Q: The target is an HTH asnC-type domain-containing protein from Sulfolobaceae: MGVNIIRLDDTDEKILEILRYNAKKSLKELSDELGIPISTVRYRIKRLEDAQIIRGYVAIIDRVNLGLNVSLVMEIETVPYSIKKVAQELGEIPEVVRIYGLDNGPRLHVHMIFKDDASAHQFIANKLYNIKGIKTVSISRIIERYKIDPSVLL

The starting binder is a nanobody, numbered sequentially along its chain: QVQLVESGGGSVQAGGSLRLSCAASGSILLFLQMAWFRQAPGKGREGVAVIAGGTYYADAVKGRFTISQDNAKNTLYLQMNSLKPEDTAMYYCAASNTLRMGSGRYSLDLYKYWGQGTQVTVSS

Modelled complex:
């Protein structure tokens, strides 16, 4: 059991908190807000990236404003030993945005987003029914999003 | 909200044919599996045919009944040929947002949406 996880100090945590809400802040803006040199901010961010505490940076895209109006959750149970193969096949589908393995059997929790009902129906008819290794699939439409925190990977 | 309404039932002589229809209101997208069930007087409700990518039939109706679906009209059909007196029952359209492979596809607990049924009576 190695001690290879860096310890976060108060400055590291403040940097992470600022970046959680606005990752486009410049090194100068962070330096001014935290009252520390730009070189220190740069070094701390690099260290957080190297330690995989910051895994990357992405735009948060509002898919509804792109006209992607149908959000679905699938709960999938696979036959034994098929969970990885099913997850890999689903991962190739652009409309699939999240796939989680669950601990209550060979189960996947899958989030998908589509332009409209017709697009989602075509996925079901043309791809879902043809995925081998599925024992059971339950599908639900997301109708409300009470909380979304995109700043941490789930 | 999903509503299922059956039609097409009636009385026929043995050897005759009927076509049942089930009109679904709402999004058919939530249906991964649709089915016809039947219930004879004094008996339990039993699965007749299922459509879920492929088609599946109870042994008693295989070769005589055909399930089909028209997504453009949100309608499920059951073509019943070579009818027998033992086919007499109330026929129900059912739908599920769950796909289940194997014999479990006929389990009543799988189907959350049901029509009120249409009577089929086959006289000898």
């Amino acid at each position: 059991m190695g001690v290879n996880i860096i310890r976060l100090d108060d400055t590291d945590e403040k940097i992470l908190e600022i970046l959680r809400y606005n990752a486009k802040k410049s090194l100068k803006e962070l330096s001014d807000e935290l009252g520390i040199p730009i070189s220190t901010v740069r070094y701390r961010i690099k260290r957080l990236e190297d330690a995989q505490i910051i895994r990357g940076y992405v735009a948060i895209i509002d898919r509804v404003n792109l006209g992607l109006n149908v959000s679905l959750v699938m709960e999938i149970e696979t036959v034994p030993y098929s969970i990885k193969k099913v997850a890999q096949e689903l991962g190739e589908i652009p409309e699939v945005v999240r796939i989680y393995g669950l601990d209550n059997g060979p189960r996947l929790h899958v989030h998908m987003i589509f332009k409209d009902d017709a697009s989602a129906h075509q996925f079901i008819a043309n791809k879902l029914y043809n995925i081998k290794g599925i024992k059971t699939v339950s599908i639900s439409r997301i109708i409300e999003r009470y909380k979304i925190d995109p700043s941490v990977l789930l | 909200q999903v509503q299922l309404v059956e039609s097409g039932g009636g009385s026929v002589q043995a050897g005759g044919s009927l076509r049942l229809s089930c009109a679904a209101s709402g999004s058919i997208l939530l249906f991964l599996q649709m089915a016809w069930f039947r219930q004879a007087p004094g008996k339990g409700r039993e699965g007749v045919a299922v459509i879920a990518g492929g088609t599946y039939y109870a042994d008693a109706v295989k070769g005589r009944f055909t399930i089909s679906q028209d997504n453009a009209k949100n309608t499920l059909y059951l073509q019943m040929n070579s009818l027998k007196p033992e086919d007499t029952a109330m026929y129900y359209c059912a739908a599920s947002n769950t796909l289940r492979m194997g014999s479990g596809r006929y389990s009543l607990d799988l189907y959350k949406y049901w029509g009120q049924g249409t009577q089929v009576t086959v006289s000898s």

A: All the structures and outcomes that follow are computed predictions, and none has been tested experimentally.

Q: Binder L32, in CDR1, lies against target I124, L128, V137 and I139, and its backbone hydrogen-bonds to Y129. Up, down or flat: where does L32F send predicted binding?

A: Up, so this becomes the best design so far. F32 contacts target L72, A120, H121, I124, I139 and R141. The binder shifts, gaining backbone hydrogen bonds to target R141 and Y129 while losing one bond each to S138 and I139. The larger ring probably reaches more of this largely nonpolar patch.

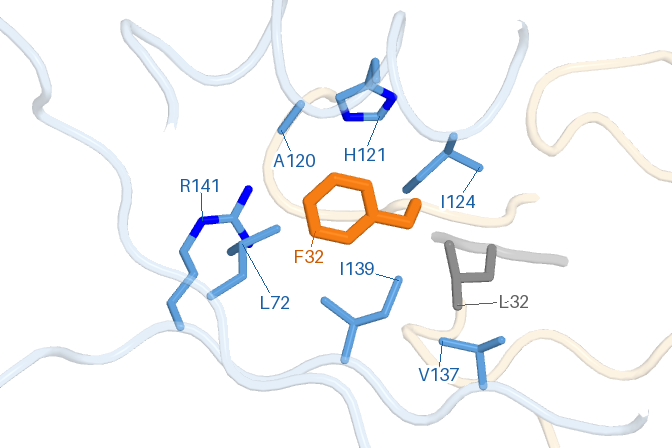
L32F with target L72, A120, H121, I124, I139 and R141, showing the old side chain in gray, the new in orange and target residues in blue. The close-ups each come from a single predicted structure, whose polar contacts are dashed; the text counts only contacts that most of the models share.

Q: Binder G53 grazes target A125 and Y129, and binder R100 grazes K135 and T136. Is G53R/R100L bad news for binding?

A: Yes, the prediction is bad news. R53 rests on target Y129, while L100 stays peripheral. The binder moves, and its L29 and L30 lose their backbone bonds to target R141, which may outweigh the new contacts. Neither mutation can be blamed individually.

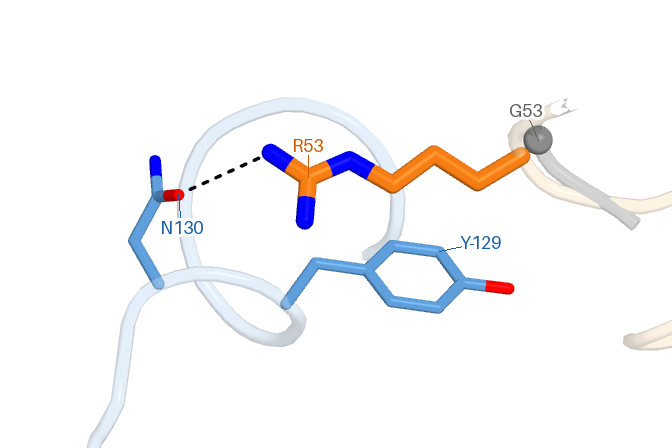
G53R near target Y129 and N130, with the old binder overlaid on the new pose.

Q: Binder L99, in CDR3, touches target V137 and I139 and pairs backbones with V137. Any binding benefit from L99W?

A: None, it's a predicted liability. W99 keeps the pairing and meets target I124, Y129 and I139, but CDR1 loses its bonds to target R141 and its contact with L72. Binder W99 and F32 may be competing for the same surface.

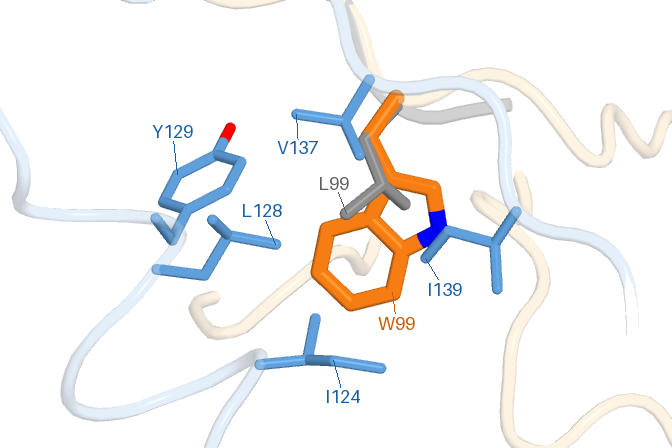
L99W among target I124, L128, Y129, V137 and I139.

Q: Binder F32 spans target L72, A120, H121, I124, I139 and R141. Is the F32T variant a weaker or stronger partner?

A: Far weaker, by prediction, with no reliable placement on the target. Threonine is probably too small and polar to cover this patch.

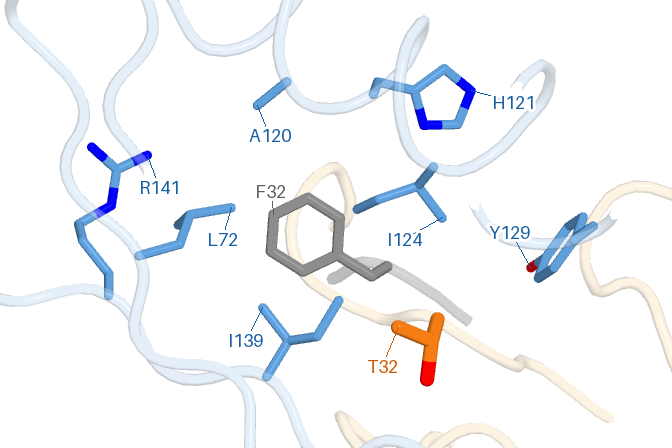
F32T with target L72, A120, H121, I124, I139 and R141.

Q: Binder F32 still occupies that patch and L99 touches target V137 and I139, while binder N97 pairs backbones with I139 and D109 has no lasting contact. What is the expected affinity change for F32L/N97K/L99W/D109S?

A: An increase, and all four mutations carry forward. In a shifted pose, L32 touches target I124, V137 and I139, while W99 lies against Y129, I134, K135 and V137. K97 keeps the backbone pairing, S109 stays uninvolved, and binder L30 gains target D117 and A120. Since L99W alone hurts, the smaller L32 may be making room for tryptophan, though no mutation can claim the gain alone.

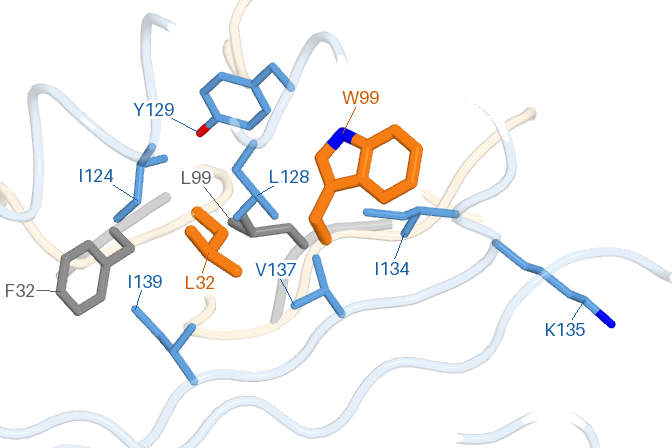
F32L and L99W with target I124, Y129, I134, K135, V137 and I139.

Q: Binder M34 has no stable contact with the target. Does M34L leave binding up, down or flat?

A: Flat in the prediction, so the best design so far keeps M34. L34 makes no lasting contact either. Elsewhere, binder K97 gains contact with target I139, and binder N71 loses a hydrogen bond to H121.

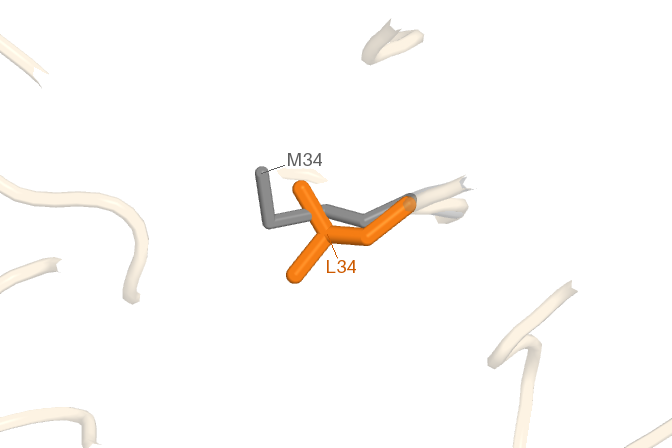
M34L, with no target residue close enough to draw.

Q: Binder L29 touches target D117 and H121, and L30 touches D117 and A120. Binder K97 and W99 pair with the target strand, with W99 also against Y129 and I134. Is L29S/L30G/K97N/W99L bad news for binding?

A: Yes, very bad news is predicted, and no convincing complex forms. Positions 97 and 99 merely regain their starting residues, which casts suspicion on stripping both CDR1 leucines from the target helix, although their effect isn't isolated.

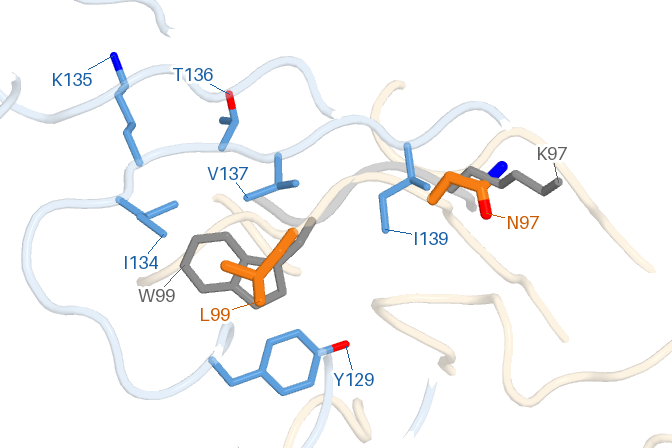
W99L and K97N with target Y129, I134, K135, V137 and I139.

Q: Besides touching target D117 and H121, binder L29 hydrogen-bonds to H121 through its backbone. Any binding benefit from L29I?

A: None, it's a modelled liability. I29 holds no steady contact, and neighboring L30 lets go of target D117 and A120. Isoleucine is similarly hydrophobic but branches nearer the backbone, so shape seems to matter here.

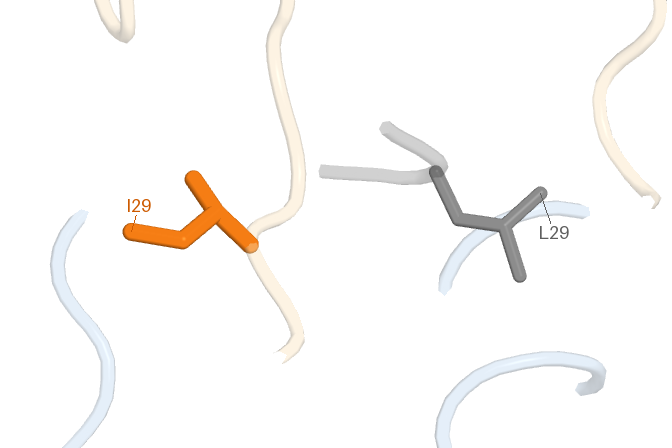
L29I, with the old binder overlaid on the new pose and no target residue near enough to draw.

Q: Binder L30 sits on target D117 and A120, K97 and W99 pair with I139 and V137, and R100 skims K135 and T136. Does L30R/K97F/W99F/R100Y make a weaker or stronger partner?

A: Much weaker, it appears from the prediction. There is no trustworthy pose, so contacts can't explain why. Changing L30 and W99 together could loosen both loops.

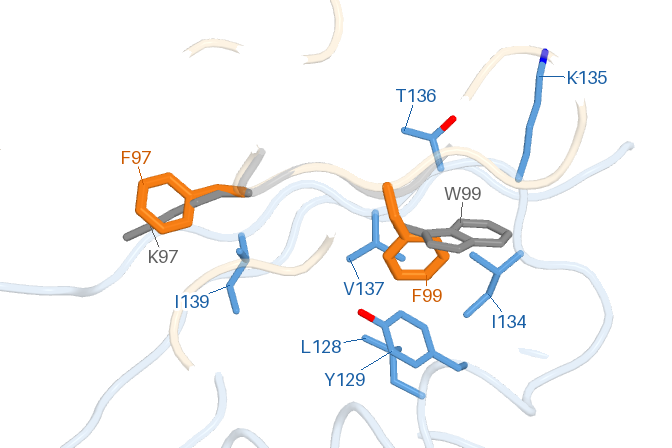
W99F and K97F with target L128, Y129, I134, V137 and I139.

Q: Binder M101 lies against target K135 and pairs backbones with it, while M34 has no steady contact. What affinity change is expected for M34L/M101P?

A: An increase, making this the best design so far. P101 gives up the backbone bond and rests on target I134, while binder W99 trades K135 for L128. L34 remains out of contact. Because M34L alone is neutral, proline probably drives the gain, perhaps by adding nonpolar contact and stiffening the loop.

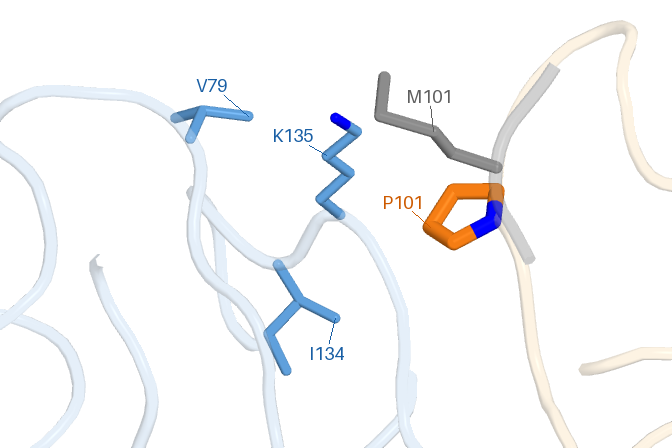
M101P with target V79, I134 and K135.

Q: Binder K97 pairs backbones with target I139, and P101 touches I134. Up, down or flat for K97T/P101S?

A: Predicted binding goes down. T97 keeps the pairing and S101 hydrogen-bonds to the backbone of target K135, but the proline's contact with I134 is gone, and binder W99 slips off L128. Nonpolar contact seems worth more here than extra hydrogen bonds, though K97T may contribute.

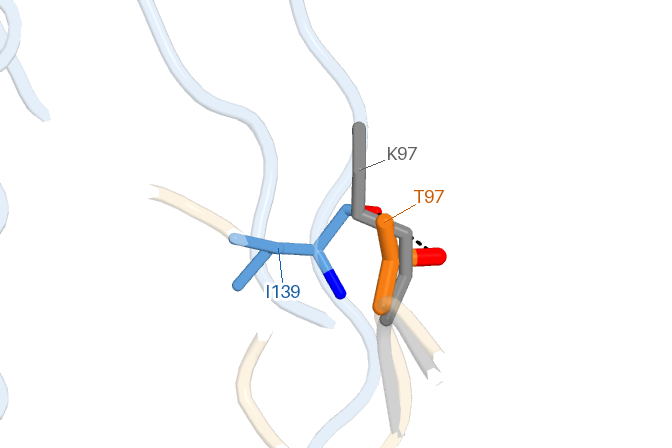
K97T beside target I139.

Q: Binder L32 nestles against target I124, V137 and I139, and G53 just brushes Y129. Is L32Q/G53R bad news for binding?

A: Yes, the predicted loss is large, with no dependable binding arrangement. A polar amide probably suits that hydrophobic patch poorly, echoing F32T. However, G53R also appears in an earlier losing variant and may share the blame.

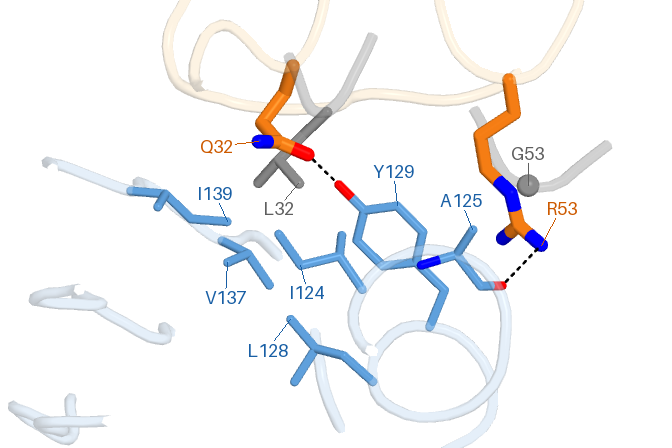
L32Q and G53R with target I124, A125, L128, Y129, V137 and I139.

Q: Binder L29 contacts target D117 and H121, F31 and G53 graze Y129, and K97 pairs with I139. Any binding benefit from L29Y/F31Y/G53N/K97V?

A: None, the set is a predicted liability. Y29 keeps the leucine's contacts and adds target A118, N53 meets Y129, and V97 keeps the pairing. Y31 has no stable contact. Binder W99 again loses target L128, which may matter, but the contacts don't clearly explain the decline.

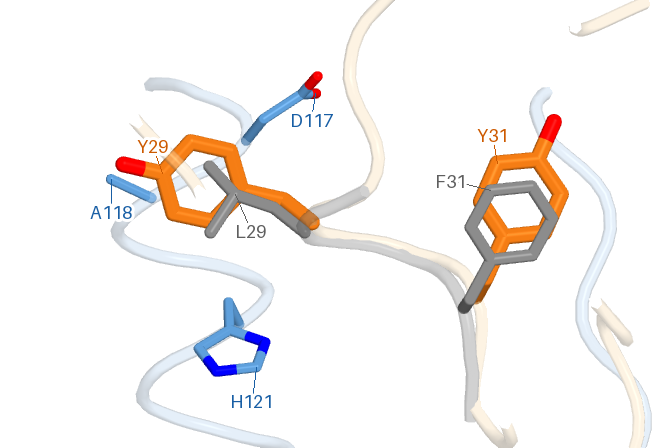
L29Y and F31Y with target D117, A118 and H121.

Q: Binder F31 and A52 lightly touch target Y129, L32 sits on I124, V137 and I139, and T98 hydrogen-bonds to S138. Is F31Y/L32E/A52S/T98F a weaker or stronger partner?

A: Far weaker, as modelled, and its position on the target is uncertain. Burying glutamate's charge among nonpolar side chains is a plausible cause, and phenylalanine lacks the hydroxyl of T98, but the four effects can't be separated.

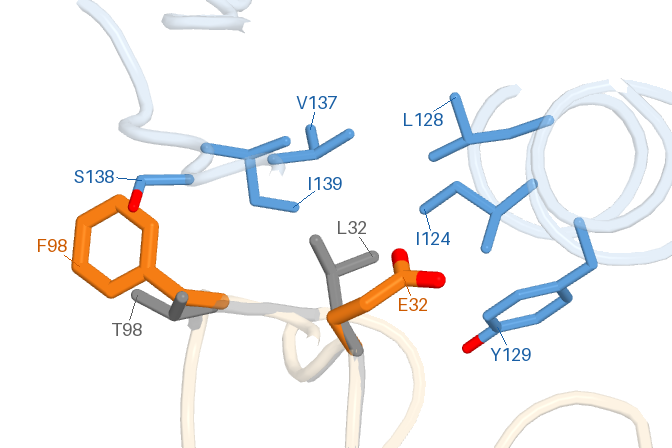
L32E and T98F with target I124, V137, S138 and I139, the variant overlaid on the earlier design's pose.

Q: Binder L29 and L30 together cover target D117, A120 and H121, A52 grazes Y129, and T98 bonds to S138. What is the expected affinity change for L29R/L30I/A52V/T98S?

A: A large decrease, with no credible docked structure to inspect. Disturbing the leucine pair is a reasonable guess, given that even L29I hurts.

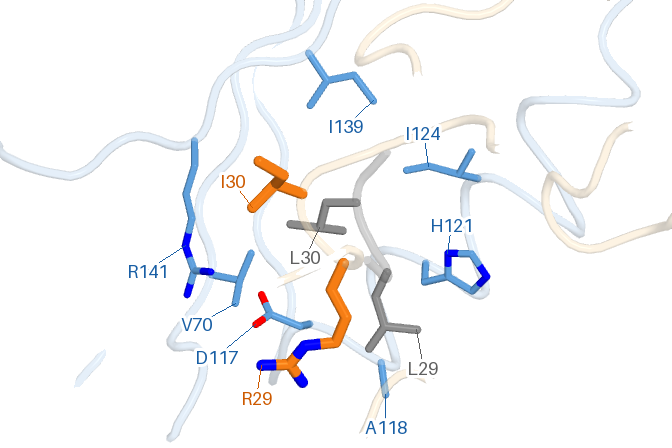
L29R and L30I with target V70, D117, A118, H121, I124, I139 and R141.

Q: Which design is best overall?

A: The one carrying M34L/N97K/L99W/M101P/D109S, with position 32 back at leucine. It is predicted to bind far better than the start, with moderate confidence in its interface.

Its sequence is: QVQLVESGGGSVQAGGSLRLSCAASGSILLFLQLAWFRQAPGKGREGVAVIAGGTYYADAVKGRFTISQDNAKNTLYLQMNSLKPEDTAMYYCAASKTWRPGSGRYSLSLYKYWGQGTQVTVSS

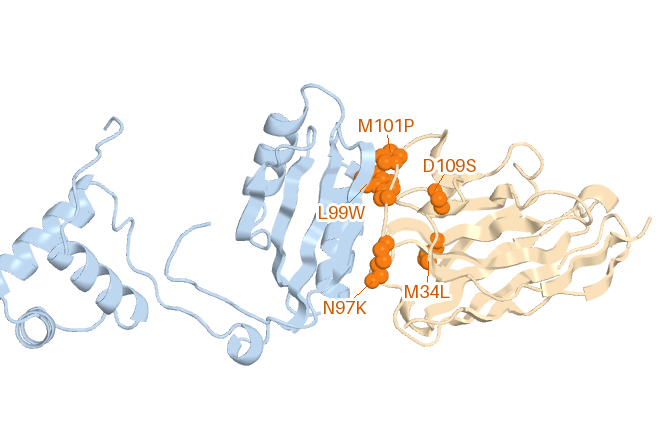
The final complex, with the target pale blue, the binder pale orange and side chains that differ from the start as orange spheres.

Q: What does this target want from a binder?

A: The predictions favor hydrophobic contact beside backbone pairing. In CDR1, they favor leucines at 29 and 30 against target D117, A120 and H121, and a sizeable nonpolar residue at 32 against I124 and I139. Phenylalanine suits 32 alongside binder L99, but the best combination has L32 with W99.

In CDR3, positions 97 and 99 pair backbones with target I139 and V137, and several side chains at 97 preserve that bond. Binder T98 offers a hydrogen bond to target S138, W99 covers L128, Y129, I134 and V137, and P101 rests on I134.

The predictions disfavor variants with small polar or charged residues at 32, large rings at both 32 and 99, or replacements in the CDR1 leucine pair, though much of that evidence comes from combined mutations. Added contacts at the edge, such as binder position 53 on target Y129, bring no predicted gain in the variants that have them.